# Fitting a nanobody to a bacterial response regulatory protein

We start with a nanobody of 112 residues, sitting against the helices and loops of a bacterial response regulatory domain-containing protein. Every structure and outcome we will discuss is computed, so better and worse refer to predictions rather than measured affinities.

Here is the target: MSDMNMLNGKKVLAVDDEPDILAALVELLDMCEVVTASTFEEANELLISHDFDIAILDIMGVDGYGLLEIANRKSVPAVMLTAHAFTADNLVRTIKEGAYGYIPKEEITEIAAYLIDALNAQQKGENPWNAWQERLPSSYFERRWGAAWQDQDRDFWEQFKAGLKSRRTGKKKGPN

And here is the starting binder: EVQLVESGGGLVQAGGSLRLSCVASGIDINIFVIAWYRQPPGNERDWVATIGYLGTDYADSVKGRFTVSRDNAKNTLYLQMNSLEPEDTATYYCWDRFNSIWGQGTLVTVSS

Co-folded model of the target and the binder:
């Protein structure tokens, strides 16, 4: 109950070229002020001219990685919500490029929970991938991509795990 | 433990040059994106430059004057600042997007 209060009145940018996805997001996030865009150009203009608390970005059809870079420049956390680009390579790139989540579209009914996790992580200065991996554990990806799905990117996955452990110390940002 | 430490700031005359360093520990700058930001006195932080694996990008206000580079052996990012103007006066930060960690910042003052 208190977690859902975090979303009340939040301004959300939702970008997807599929009208049914945008409609579903507006319905699922009725506690938020959701602004929708269906093209890269529309979303870019909105990011430049408005303040958003968080963005939901599809990867394909709208140049989602281009929008992710723009959101990062403006310190707007973004989660990626995708079907066509749900692959191990896109997961790795999404993490490297600084997103706050990577969500398959079949999980769209849980979008509010993913947004709460992302906003909590941003507010506390914590690694957003801690909460994400509890929702989408490694067994989820093994079933879809096989047991060796992390093998191509071993150095990356070592650094990813180290980043999760660093946040477990719970220290505030910077020395005091 | 991930840490970012900026250094190289100081007082410099307009038209001068300065090189800032950002030493990273606990994260490999070849794998994760680190970006430079600056915060002018009394203003919000502004993006300056991003160094990605395959390329760099710069804010319009610094293009042609600032160059970002890295030394992988030292796990260090550099910001070479040439033709400095009083408007470049700010505290300069590097930012680790993956861990959401900022460095402590290094102050650059450009006098006219």
């Amino acid at each position: 109950m208190s977690d859902m209060n975090m979303l009340n009145g939040k301004k959300v940018l939702a970008v997807d070229d599929e009208p049914d996805i945008l409609a579903a997001l507006v319905e699922l996030l009725d506690m938020c002020e959701v602004v929708t865009a269906s093209t890269f150009e529309e979303a870019n203009e909105l990011l430049i001219s408005h303040d958003f608390d968080i963005a939901i970005l599809d990867i394909m059809g709208v140049d989602g990685y281009g929008l992710l870079e723009i959101a990062n420049r403006k310190s707007v956390p973004a989660v990626m919500l995708t079907a066509h680009a749900f692959t191990a390579d896109n997961l790795v790139r999404t993490i490297k490029e600084g997103a706050y989540g990577y969500i398959p579209k079949e999980e769209i009914t849980e979008i509010a929970a993913y947004l709460i996790d992302a906003l909590n992580a941003q507010q506390k200065g914590e690694n957003p991938w801690n909460a994400w991996q509890e929702r989408l554990p490694s067994s989820y990806f093994e079933r879809r991509w096989g047991a060796a799905w992390q093998d191509q990117d071993r150095d990356f996955w070592e650094q990813f795990k180290a980043g999760l452990k660093s946040r477990r110390t719970g220290k505030k940002k910077g020395p005091n | 433990e991930v840490q970012l430490v900026e250094s190289g700031g100081g007082l410099v005359q307009a038209g001068g040059s300065l090189r800032l360093s950002c030493v990273a520990s606990g994260i490999d700058i070849n794998i994760f994106v680190i970006a430079w930001y600056r915060q002018p006195p009394g203003n919000e932080r502004d993006w300056v430059a991003t160094i990605g694996y395959l390329g760099t990008d710069y804010a319009d206000s610094v293009k042609g004057r600032f160059t970002v580079s890295r030394d992988n052996a030292k796990n260090t990012l550099y910001l070479q600042m040439n033709s400095l103007e009083p408007e470049d006066t700010a505290t300069y930060y590097c930012w680790d997007r993956f861990n959401s960690i900022w460095g402590q910042g290094t102050l650059v003052t450009v006098s006219s």

Numbering runs sequentially along each chain, with no antibody scheme. In the binder's CDR1, D28, I31 and F32 cover a target patch made of D155, F156 and Q159. In CDR3, F98 nestles among the target's I95, N127, W129, F160 and G163. Beside it, R97 forms a salt bridge with target E69, while N99 and S100 hydrogen-bond to target N127 and Y100, respectively. The binder's Y37, W47 and D57 meet the target helix carrying N72 and R73.

A script picks the replacements, and we compare each step with the baseline, the best design so far.

## 1. V33->L

We begin in CDR1, replacing V33, which only grazes target K96, with leucine. With V33->L, the predicted hold of the binder on the target loosens, so valine stays. The variant has no reliable pose to inspect, but perhaps there is little room for a longer side chain.

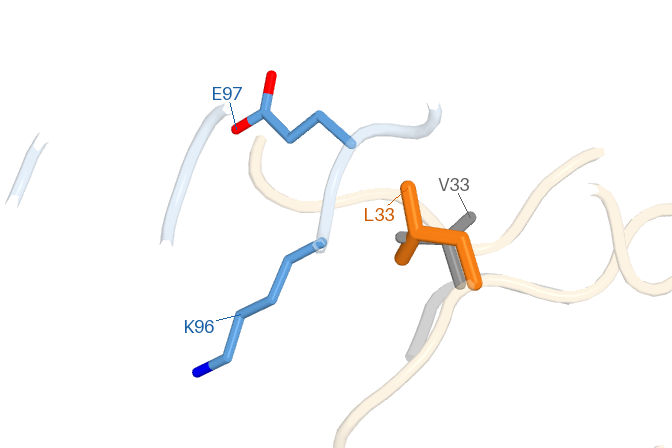
Here is V33->L, with the old side chain in gray, the new one in orange, and target K96 and E97 in blue. These views use one predicted model apiece and draw its polar contacts as dashes; the discussion ignores those that don't recur across predictions.

## 2. N99->S

In CDR3, N99 hydrogen-bonds to target N127, and it now becomes serine. It seems from the prediction that the N99->S variant binds more strongly than the baseline, so we carry it forward. S99 rests against target N127, and their backbones share a hydrogen bond. The shorter side chain probably lets the two main chains approach.

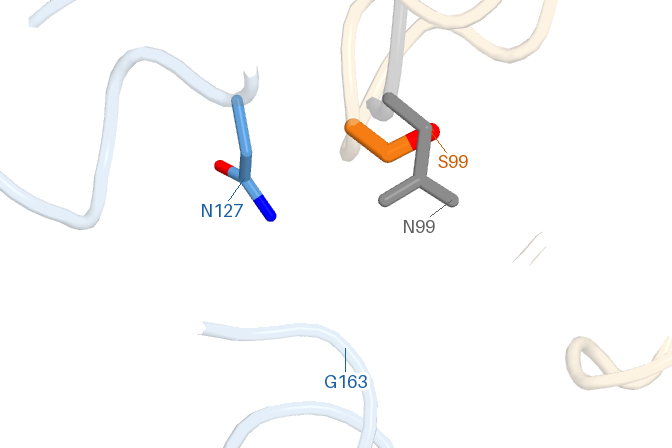
We see N99->S with target N127 and G163.

## 3. F32->L and R97->K

Now two replacements come together. F32, lying against target F156 and Q159, becomes leucine, and R97, which pairs with target E69 and touches E97 and G98, becomes lysine. Swapped into the baseline, these changes severely impair predicted binding, and we keep neither. No dependable pose emerges. Losing either the aromatic ring or arginine's broad charged tip could matter, but this step cannot separate them.

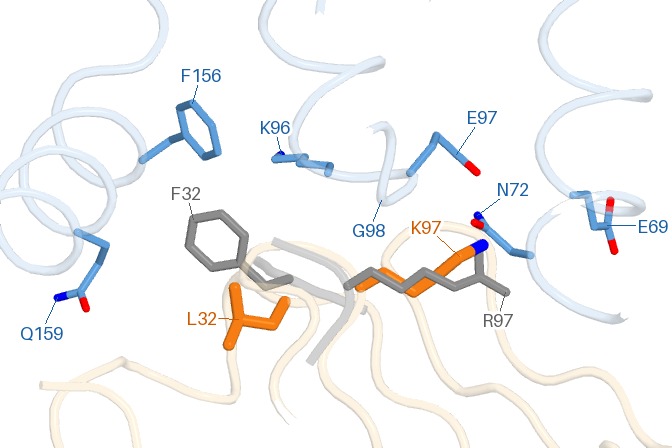
F32->L and R97->K appear with target E69, E97, G98, F156 and Q159.

## 4. F32->I

Here F32 alone changes, offering isoleucine to target F156 and Q159. With F32->I, the modelled hold loosens sharply, and phenylalanine remains. The variant cannot be placed with confidence. Since isoleucine is also hydrophobic, we might infer that this patch prefers the reach and flat face of a ring.

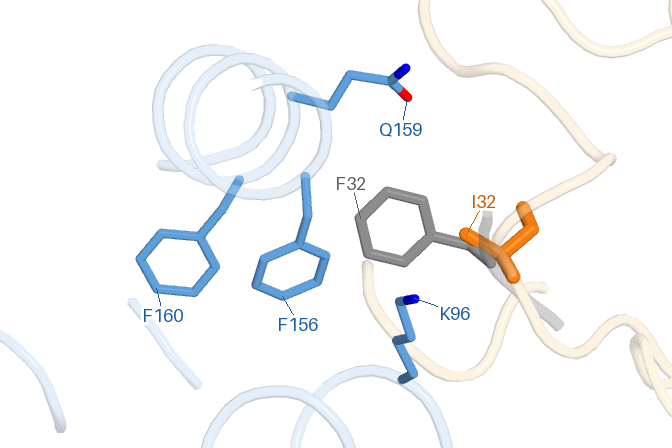
F32->I is laid onto the earlier pose, beside target F156, Q159 and F160.

## 5. F98->W

The binder's F98, in contact with target I95, W129, F160 and G163, becomes tryptophan. The variant is predicted to bind far less strongly than the baseline, and we set it aside. Its position on the target is uncertain. A double ring may be harder to accommodate in this hydrophobic pocket.

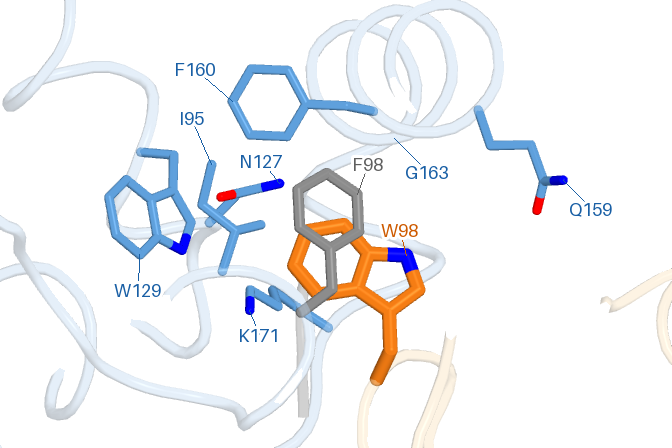
F98->W is shown among target I95, W129, F160 and G163.

## 6. D28->T

Back in CDR1, D28 hydrogen-bonds through its backbone to target Q159, and threonine takes its place. Swapped into the baseline, D28->T greatly impairs computed binding, so aspartate stays. We get no trustworthy pose, and the old contact doesn't explain the loss, since threonine has the same backbone. Aspartate may help shape the loop.

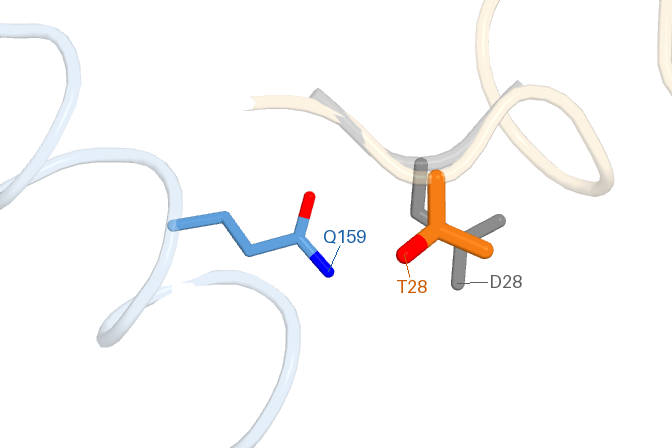
D28->T is overlaid on the earlier pose, next to target Q159.

## 7. S100->K

The binder's S100, which hydrogen-bonds to the target's Y100, becomes lysine. With S100->K, the predicted hold tightens greatly, and this is our new baseline. K100 hydrogen-bonds to the backbone of target G98 and A99, and lies along target Y100, E126 and P128. Both parts of lysine probably contribute: the carbon chain covers the ring surfaces, while the amino group reaches carbonyl oxygens too distant for serine.

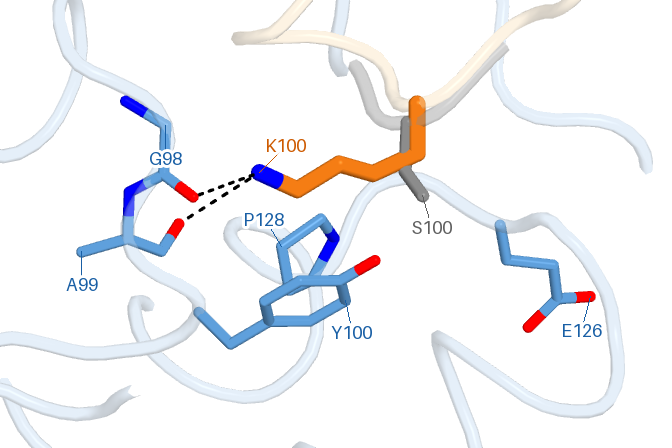
We see S100->K with target G98, A99, Y100, E126 and P128.

## 8. R97->T

The binder's R97 now makes its salt bridge to target E69, touches N72, E97 and G98, and hydrogen-bonds to the E97 backbone. We replace it with threonine. In the model, this variant seems to bind much less strongly than the baseline, so we drop it. T97 makes just a hydrogen bond to the backbone of target K96. A short, branched side chain apparently gives up arginine's contacts with little in return.

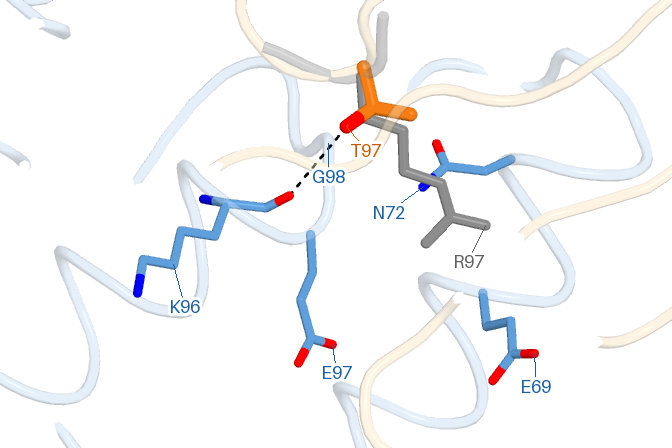
R97->T appears with target E69, N72, K96, E97 and G98.

## 9. I31->L

In CDR1, I31 leans on target D155 and F156, and it becomes its isomer, leucine. This change badly impairs predicted binding, and isoleucine stays. L31 finds no steady contact, the pose shifts, and binder S99 loses its backbone bond to target N127. The two side chains are the same size, so shape is likely what matters.

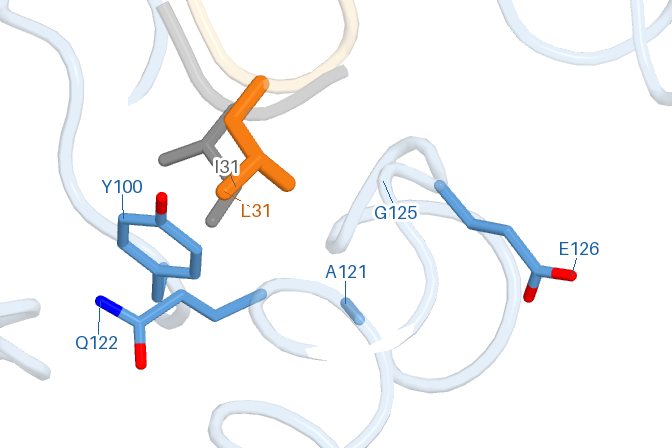
For I31->L, the old binder is laid onto the new pose, with target Y100, A121, Q122, G125 and E126.

## 10. K100->R

Next, arginine replaces binder K100, which bonds to the backbone of target G98 and A99 and touches Y100, E126 and P128. With K100->R, the computed hold loosens greatly, so we retain lysine. Arginine actually keeps those contacts and adds a hydrogen bond to target Y100. But look at its neighbours: R97 no longer rests on target E97, and S99 loses its backbone bond to target N127. The bulkier tip may fit at the expense of the rest of CDR3.

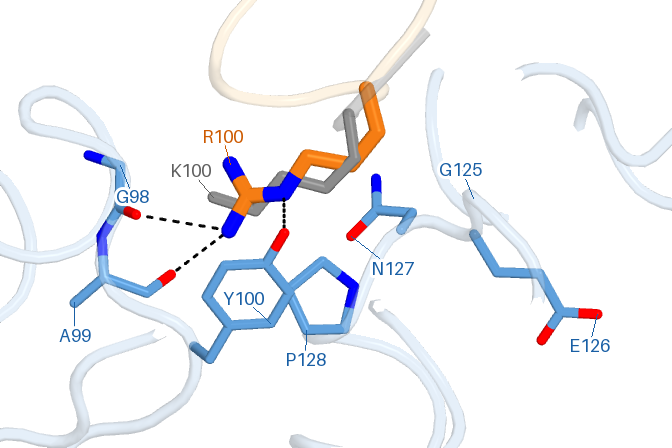
K100->R is shown with target G98, A99, Y100, E126, N127 and P128.

## 11. K100->T

The same lysine, reaching to target G98 and A99, now becomes threonine. This variant is expected to bind far less strongly than the baseline, and we leave it behind. T100 touches target Y100 and P128 and bonds to the E126 backbone, but the bonds to G98 and A99 disappear, as does binder S99's bond to target N127. Like serine, threonine is probably too short.

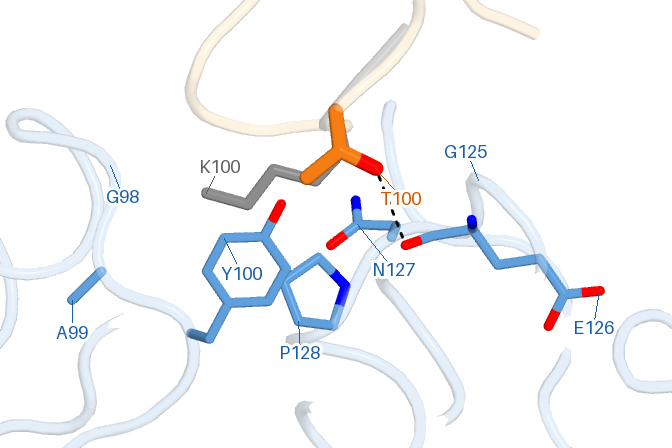
Here is K100->T with target G98, A99, Y100, E126 and P128.

## 12. I31->T

We return to binder I31, against target D155 and F156, and try threonine. Swapped into the baseline, I31->T heavily impairs modelled binding and is discarded. No convincing pose results. Threonine branches as isoleucine does but is smaller and polar, so, taken with leucine, it suggests that both shape and hydrophobic bulk count.

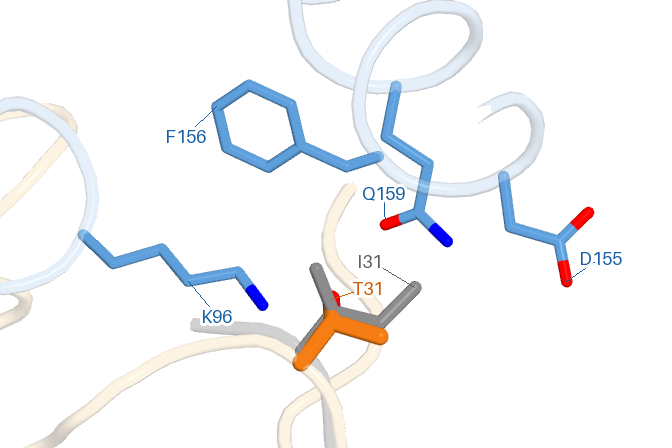
I31->T is placed on the earlier pose, near target K96, D155, F156 and Q159.

## 13. F98->W and S99->T

Binder F98, among target I95, N127, W129, F160 and G163, becomes tryptophan, while S99, backbone-bonded to target N127, becomes threonine. With this pair, the predicted hold loosens, and the baseline stands. W98 keeps the pocket contacts except N127, while T99 keeps the backbone bond and touches N127 itself. Those contacts hardly explain the loss. It fits a preference for phenylalanine, although threonine could share the blame.

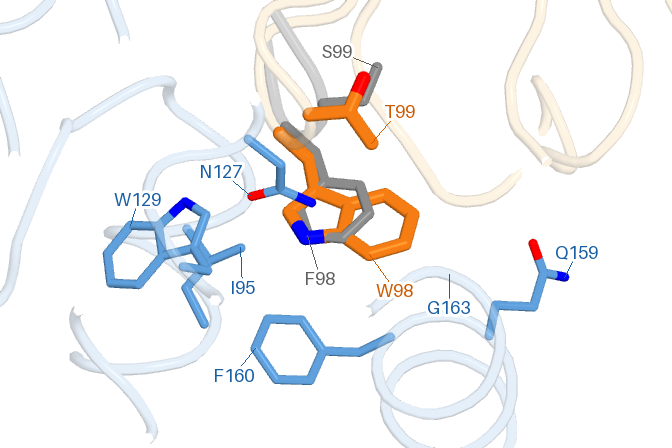
F98->W and S99->T appear with target I95, N127, W129, F160 and G163.

## 14. S99->A

Now S99, with its backbone bond to target N127, changes alone, to alanine. It seems from the computation that this variant binds far less strongly than the baseline, so serine stays. The pose is unresolved. Alanine removes only the hydroxyl, which a backbone bond doesn't directly need, so that small polar group may help hold the loop in shape.

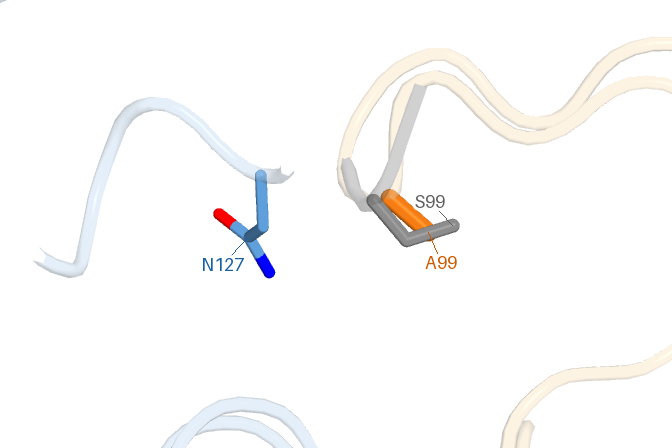
S99->A is laid onto the earlier pose beside target N127.

## 15. I27->N and F32->I

In CDR1, I27, which just brushes target Q159, becomes asparagine, and F32, against target F156 and Q159, becomes isoleucine. Together, these changes severely impair predicted binding, and neither goes forward. Again we have no reliable placement. F32->I was very costly alone and could account for this, so we learn little about position 27.

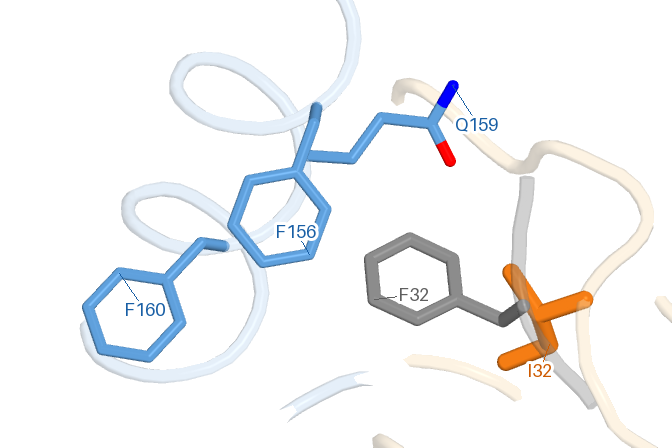
F32->I is overlaid on the earlier pose, with target F156, Q159 and F160.

## 16. L54->K and R97->G

In CDR2, L54, which scarcely meets target R93, becomes lysine. In CDR3, R97 becomes glycine, removing the side chain that pairs with target E69 and lies against N72, E97 and G98. With both replacements, the modelled hold tightens, and the pair enters the baseline.

The new residues themselves explain little: K54 sits near the like charge of target R93, and G97 only skims target G98. Elsewhere, though, binder V33 gains a backbone-to-backbone hydrogen bond with target K96 and contact with E97, while binder I31 trades target D155 for Q159. The binder also gives up S99's bond to target N127 and K100's contact with target E126. Removing arginine may let CDR1 settle closer, but we cannot credit either replacement alone.

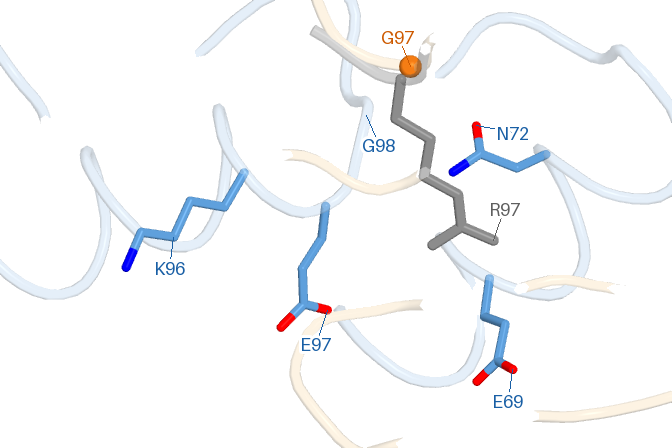
We see R97->G with target E69, N72, K96, E97 and G98.

## 17. V33->I and G97->V

Binder V33, bonded to the target's K96 backbone and touching E97, becomes isoleucine, and G97, lightly meeting target G98, becomes valine. The variant is predicted to bind much less strongly than the baseline, so we keep neither. V97 rests on target E97 and G98, and binder I31 regains target D155. However, I33 merely grazes target K96, without the backbone bond, and binder W95 loses target N72. Added bulk at either position may hold the surfaces apart.

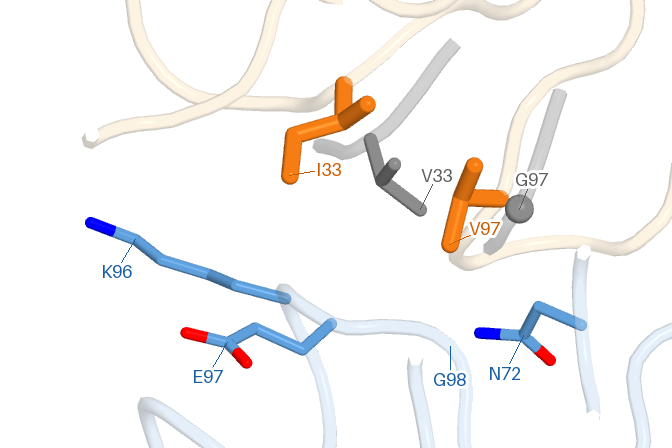
V33->I and G97->V are shown with target N72, K96, E97 and G98.

## The final design and what the target wants

Our best design comes from step 16 and carries L54->K, R97->G, N99->S and S100->K. It has a confidently modelled interface and is predicted to bind far more strongly than the start.

Here is its sequence: EVQLVESGGGLVQAGGSLRLSCVASGIDINIFVIAWYRQPPGNERDWVATIGYKGTDYADSVKGRFTVSRDNAKNTLYLQMNSLEPEDTATYYCWDGFSKIWGQGTLVTVSS

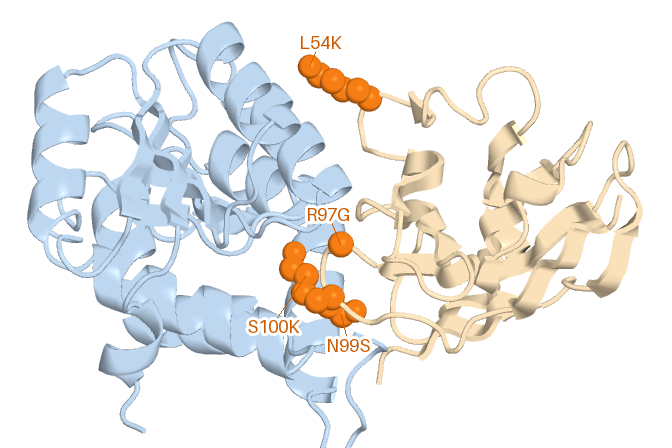
The whole final complex shows the target in pale blue and the binder in pale orange, with side chains that differ from the start as orange spheres.

So what do the predictions favor? In CDR3, they favor phenylalanine at 98, in the pocket around target I95, W129 and F160, a small polar serine at 99, and lysine at 100 to reach the backbone of target G98 and A99. In CDR1, they favor aspartate at 28, isoleucine at 31 and an aromatic ring at 32, together covering target F156 and Q159, with a compact valine at 33 beside target K96. Around this core, the binder's Y37, W47, D57 and W95 hold target N72 and R73, and its R45, Y93 and W102 meet target P175.

The salt bridge to target E69 appears dispensable when glycine at binder position 97 comes with lysine at 54. The predictions argue against short, branched residues at 97, extra bulk at 33 or 98, and alanine at 99. They also caution against seemingly conservative replacements, because even leucine for the binder's I31, or arginine for its K100, carries a large predicted cost.